A phenylalanine juts from a helix near the N terminus of the target, the ubiquinone/menaquinone biosynthesis C-methyltransferase UbiE from Jeotgalicoccus, and an 84-residue minibinder is modelled against it. All structures and outcomes here are computed from predictions of the interface, not measured.

Target sequence: MAENIFNRMAKKYDNEQRIELANTVAVEVRKHLPADSNKTLIDYGCGTGLIGLQFTDYFKQLIFSDISEGMMEVVSEKIEAGNVKNAETRAADELNESEADVIIVSLVMLHVPEYKELIKKLYTLLNDSGQLIIADFDKNETVYHEKVHNGFTHDEMHSALIDAGFKTAVIKTFYRGENIFMNKDASVFIASAVK

Starting binder: SPPNLSPAERRELREDLDNLFNVMMDLQYRLMPSGGRPLPGTQGILDEARRDFDELAAIARHYPELQDEVENFEMGHEYVRPRL

Backbone model:
Amino acid sequence: MAENIFNRMAKKYDNEQRIELANTVAVEVRKHLPADSNKTLIDYGCGTGLIGLQFTDYFKQLIFSDISEGMMEVVSEKIEAGNVKNAETRAADELNESEADVIIVSLVMLHVPEYKELIKKLYTLLNDSGQLIIADFDKNETVYHEKVHNGFTHDEMHSALIDAGFKTAVIKTFYRGENIFMNKDASVFIASAVK
Amino acid sequence: SPPNLSPAERRELREDLDNLFNVMMDLQYRLMPSGGRPLPGTQGILDEARRDFDELAAIARHYPELQDEVENFEMGHEYVRPRL
């Protein structure tokens, strides 16, 4: 019927720069995925699905979750339109313990004041030997916003992952771009942790 | 009479309006699912963005090429405001 108003807003929000960054992140995330496609993925904080929807052929099941009801509706419509039979949306409080083999969290942690508590929650959602993949901005002292993090150091993220119970955590900066963080030049890390 | 902005000043105004729209979209990560409370300070961010927007829009409304950016902010603001 009438187009979802949030869909129009999301299309404007997903400008060329955001799409290019998401694709860059997706390329790096793919390098960390398991070879076995008989696995379950959660794209946590999925936004409009720019990253997770690129992996529909890599997993038996994909679960898309975002705290934004509007974003979840956008992803649900993309799943229906694309006839993606192995994907679903799910509210964050309906995610089950020991359900996922891989959880991806891309450009979400900077928005989460208590990010360490989120990491602990995500740990419980993983099967044994499951993997948490986080992509986010390196700490950038030139970026300031009183209500969000200005990125994370590798030591901060590593400590948070180990304290949550992950056995291993490898973190590396993989991309540097112009005007990608609050209109500032910044770099992006990927963290891969195994339960 | 409306200010006579240079092309560079109009580009800067467009960027500032786009940044304010992005603030509206980012505020949804401070909202809670149905019935929850927003994170502390969310109302303040909304109010500050609205004030900044009103100042920019008073100028931008005189430029047809900036009307999309003006409308984008208004749409985002109307989405977020009732959800606080």

Substitutions are always in the binder. Each candidate is built on and compared with the current lead, initially the starting design.

Q: What does p.Ile45Asp + p.Tyr79Val do?

A: The pair is computed to be unfavorable and is dropped. Binder Tyr79, in helix 3, rests on target Phe6 and Met9, while Ile45, in helix 2, only grazes target His145. The candidate cannot be placed reliably. Valine may be too short to replace the ring, but the aspartate could also contribute.

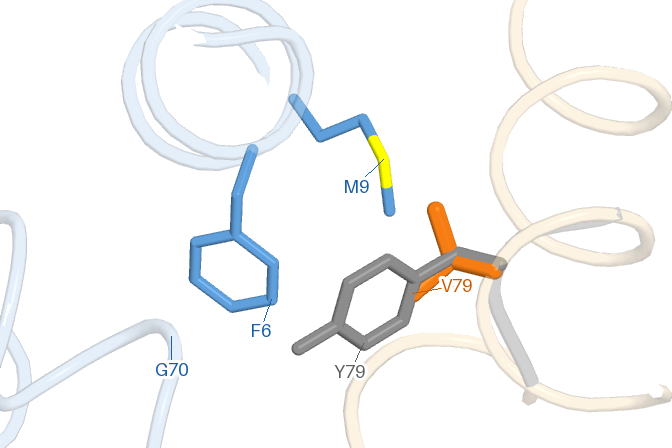
p.Tyr79Val overlaid on the earlier pose, with the old side chain gray, the new one orange, and target Phe6, Met9 and Gly70 blue. These views use one predicted model apiece and draw its polar contacts as dashes; a bond that most other predictions lack is treated as absent in the text.

Q: How does p.Tyr79Met fare?

A: It is predicted to destabilize the complex greatly and is rejected. No dependable pose shows where the methionine goes. Hydrophobicity alone seems insufficient beside target Phe6 and Met9, which may prefer a broad, rigid ring to a flexible chain.

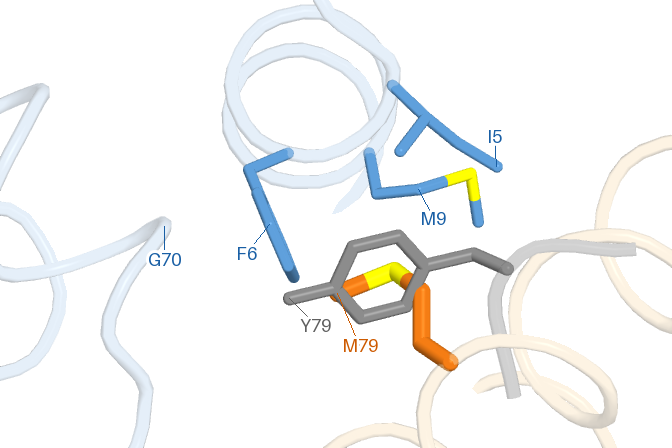
p.Tyr79Met beside target Ile5, Phe6 and Met9.

Q: What follows from p.Asn22Thr + p.Met75Arg?

A: This candidate is predicted to be very harmful and is discarded. In the current lead, Asn22 of helix 1 touches target Tyr13 and hydrogen-bonds to target Arg18, and Met75 of helix 3 covers target Ile5 and Met9. The new pose is uncertain. Losing that hydrogen bond, putting charge on a nonpolar patch, or both could be responsible.

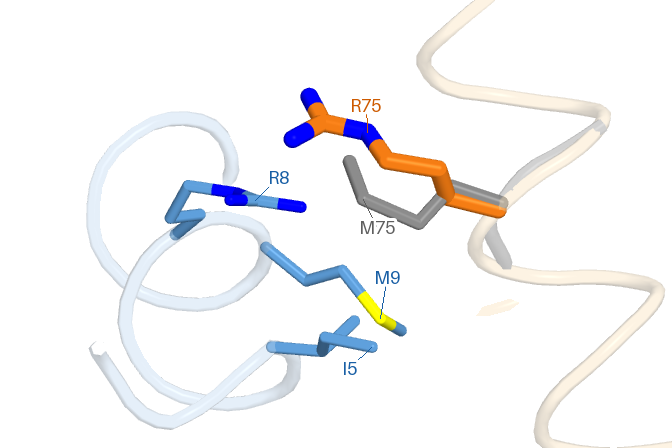
p.Met75Arg superimposed on the earlier pose, with target Ile5, Arg8 and Met9.

Q: What is the effect of p.Tyr29Leu?

A: The substitution is computed to be unfavorable, so tyrosine stays. Binder Tyr29, in helix 1, lies against target Ile67. Leucine gives up reach, aromaticity and a hydroxyl group, but without a trustworthy pose it is unclear which loss matters.

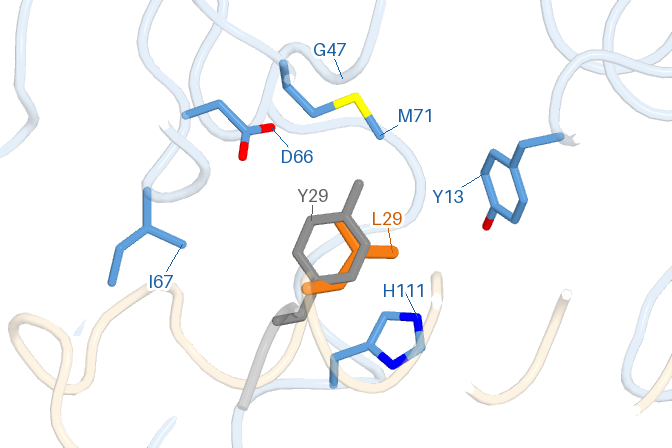
p.Tyr29Leu among target Tyr13, Asp66, Ile67, Met71 and His111.

Q: How does p.Met25Trp compare?

A: It is predicted to be harmless but no real help, and is not adopted. Binder Met25, in helix 1, already meets target Phe6, Met9 and Tyr13. Tryptophan adds target Ala10 and Met71, while binder Gln28 loses its packing against target Ser68. The patch apparently accommodates extra bulk without rewarding it.

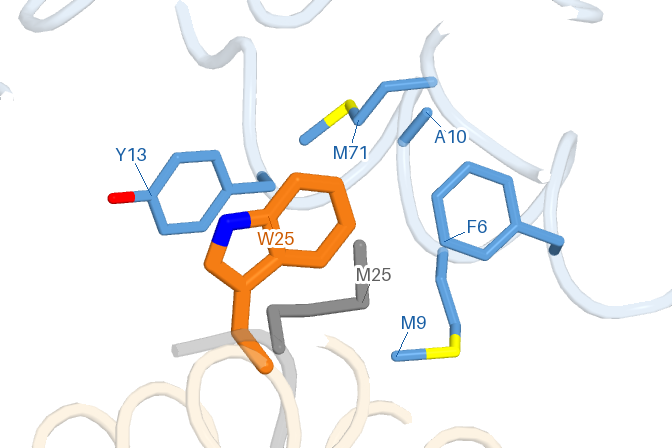
p.Met25Trp with target Phe6, Met9, Ala10, Tyr13 and Met71.

Q: What happens with p.Leu31Phe + p.Ser34Tyr?

A: Together they are predicted to destabilize the complex, and neither is kept. In helix 1, Leu31 only brushes target Ile67, and Ser34 target Glu69. Large rings might crowd this margin, but the candidate has no reliable placement to confirm that.

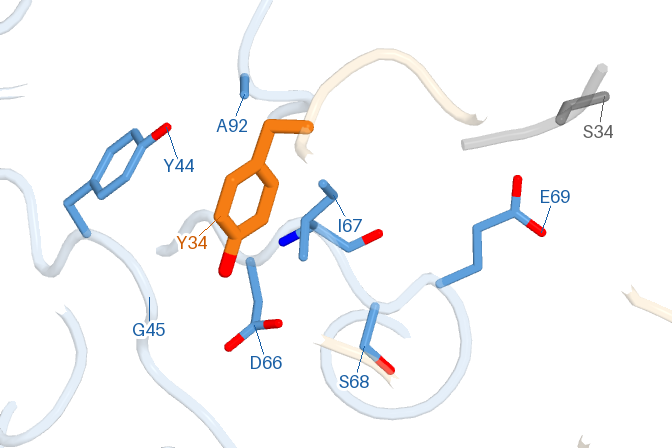
p.Ser34Tyr laid over the earlier pose, near target Ile67, Ser68 and Glu69.

Q: What about p.Ile45Arg + p.Tyr79Leu?

A: The result is computed to be strongly unfavorable, and the current lead stands. Binder Ile45 has little contact to lose, whereas Tyr79 covers target Phe6 and Met9. The new contacts are unresolved and arginine may share the blame, but the outcome fits the preference for a ring suggested by p.Tyr79Met.

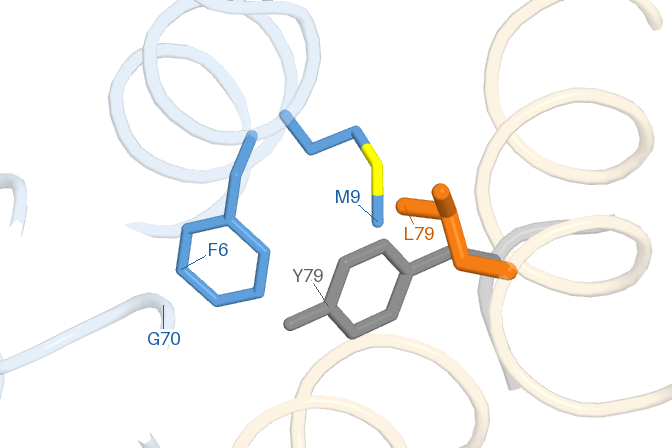
p.Tyr79Leu placed on the earlier pose, with target Phe6, Met9 and Gly70.

Q: What comes of p.Arg30Glu?

A: It is computed to be roughly neutral and is not carried forward. Binder Arg30, in helix 1, leans on target Lys147; glutamate instead hydrogen-bonds to target His111. The pose shifts, gaining contacts with target Asn15 and Gln17 but losing hydrogen bonds to target Ser68 and Asn183. These changes plausibly cancel.

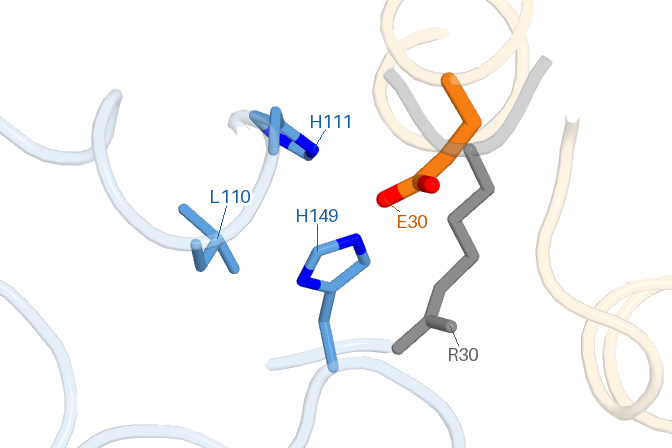
p.Arg30Glu with target Leu110, His111 and His149, the old binder overlaid on the new pose.

Q: How does p.Pro33Tyr turn out?

A: It is predicted to stabilize the complex greatly, and this candidate becomes the current lead. Binder Pro33, late in helix 1, touches only target Ile67. Tyrosine keeps that contact and extends to target Val108, His111 and Val112, probably filling a largely nonpolar recess. Removing proline may also ease the helix. The binder shifts, giving up hydrogen bonds to target Ser68 and Asn183 and bringing its Glu15 close to target Glu16.

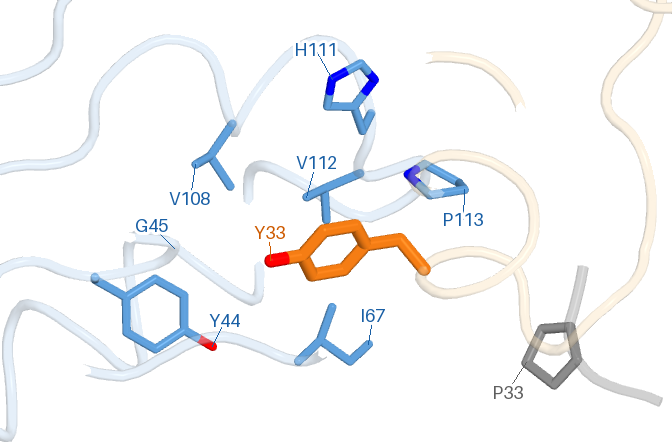
p.Pro33Tyr with target Ile67, Val108, His111 and Val112, the old binder superimposed on the new pose.

Q: What does p.Arg30Lys do?

A: It is predicted to be very harmful and is rejected. In the shifted pose, binder Arg30 hydrogen-bonds to the backbone of target Leu110 and His149 and lies against target His111 and Met182. Lysine retains Leu110 and His111 and gains Val148, but loses His149 and Met182. Binder Asn22 also loses a hydrogen bond to target Asn15. With charge unchanged, arginine's flat, branched tip is the likely difference.

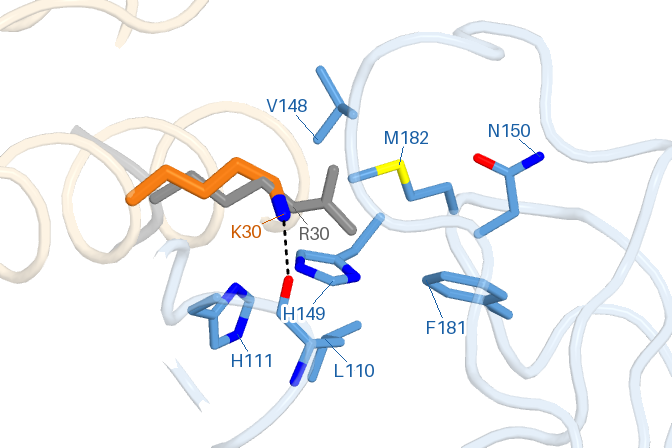
p.Arg30Lys amid target Leu110, His111, Val148, His149 and Met182.

Q: How does p.Gly41Ile fare?

A: This loop substitution is computed to be unfavorable, so glycine remains. Binder Gly41 scarcely reaches target Val148, whereas isoleucine contacts both Val143 and Val148. However, binder Asp26 loses its salt bridge to target Arg18, and binder Arg30 leaves target Met182. A stiffer, bulkier loop may disturb more valuable interactions than it adds.

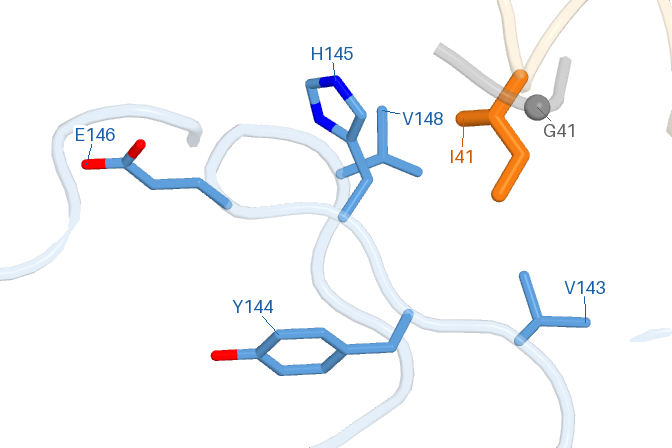
p.Gly41Ile near target Val143, His145 and Val148.

Q: What results from p.Leu20Met + p.Glu48Leu?

A: The combination is predicted to destabilize the complex and is set aside. As the pose moves, binder position 20, in helix 1, trades target Asn183 for Lys147. In helix 2, Glu48's salt bridge with target Lys184 gives way to leucine against target Glu146. That looks like a poor chemical exchange, though neither substitution is tested alone.

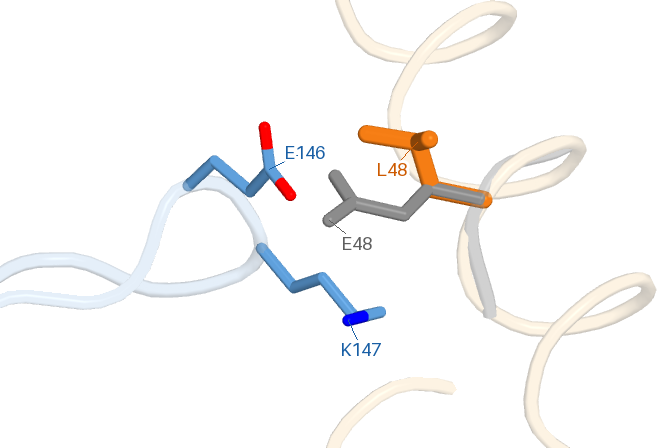
p.Glu48Leu beside target Glu146 and Lys147, the old binder laid over the new pose.

Q: What is the effect of p.Met32Leu + p.Ile45Pro?

A: The pair is predicted to make little difference, leaving the current lead in place. Binder Leu32, in helix 1, meets target Phe6, Ile67 and Ser68 just as methionine does. Pro45 settles against target Tyr144 and Met182, where isoleucine only skimmed Met182. Binder Asp26 gains a hydrogen bond to target His111 but loses its salt bridge to target Arg18, so gains and losses may balance.

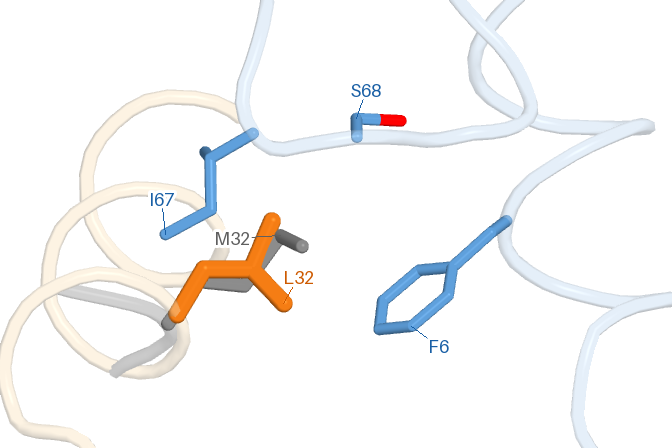
p.Met32Leu with target Phe6, Ile67 and Ser68.

Q: How does p.Glu15Arg + p.Arg30Phe compare?

A: These substitutions are predicted to be helpful, and both enter the current lead. Binder Arg15, in helix 1, still touches target Gln17 but removes the like-charge pairing with target Glu16. Binder Phe30 forgoes arginine's hydrogen bonds and lies against target His111, His149 and Met182. Relieved repulsion, good packing by a flat ring, or both may explain the gain.

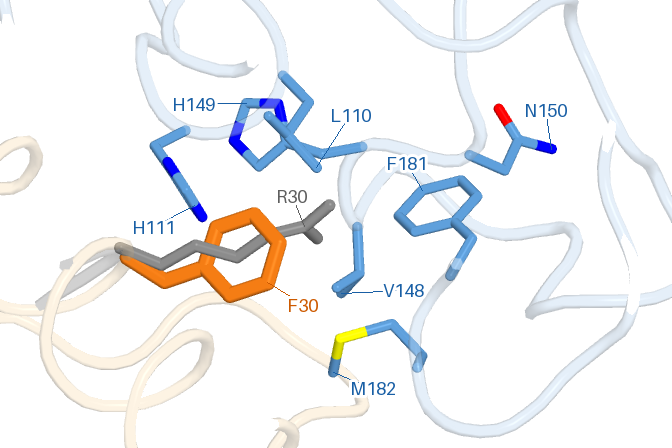
p.Arg30Phe among target Leu110, His111, His149 and Met182.

Q: What happens with p.Gln28Ala + p.Met75Leu?

A: This candidate is computed to be favorable and becomes the current lead. Binder Ala28, in helix 1, keeps glutamine's contact with target Phe6, and Leu75 adds target Ile5 to methionine's Arg8 and Met9. Farther along helix 3, Glu78 reaches target Ile5 and Arg83 target Ala2. Alanine's helix preference and leucine's shape may let the helices fit more closely, but their contributions cannot be separated.

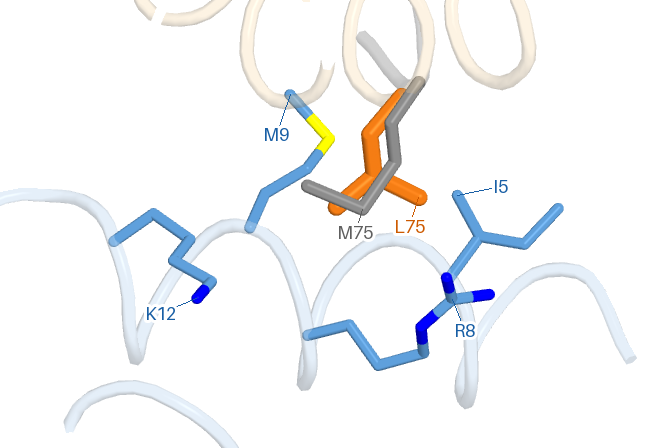
p.Met75Leu beside target Ile5, Arg8, Met9 and Lys12.

The best design overall carries p.Glu15Arg + p.Gln28Ala + p.Arg30Phe + p.Pro33Tyr + p.Met75Leu. It is computed to be far more favorable than the start, and its interface is predicted with confidence.

Final binder: SPPNLSPAERRELRRDLDNLFNVMMDLAYFLMYSGGRPLPGTQGILDEARRDFDELAAIARHYPELQDEVENFELGHEYVRPRL

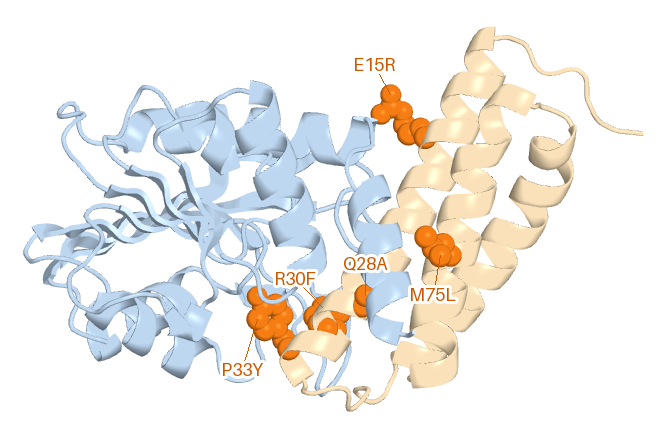
The whole final complex, with the target pale blue, the binder pale orange, and side chains that differ from the start as orange spheres.

The predictions favor a binder that covers this target's nonpolar surfaces with helices 1 and 3. Tyrosines have the clearest support: at binder position 33 against target Ile67, Val108, His111 and Val112; at 79 against target Phe6 and Met9; and at 29, which in the final model touches target Ile67 and hydrogen-bonds to target Asp66. Position 25 accepts methionine or tryptophan. On evidence from paired substitutions only, the models also favor small alanine at 28, leucine at 75, phenylalanine at 30, and arginine over glutamate at 15. Binder Asn22 and Asp26 supply polar partners for target Arg18.

The predictions argue against aliphatic replacements for binder Tyr29 or Tyr79, lysine at 30, and isoleucine in place of loop Gly41. Less certainly, they disfavor charge at 75, large rings at 31 and 34, and leucine in place of Glu48. Added contact seems worthwhile only when it outweighs what the rest of the interface gives up.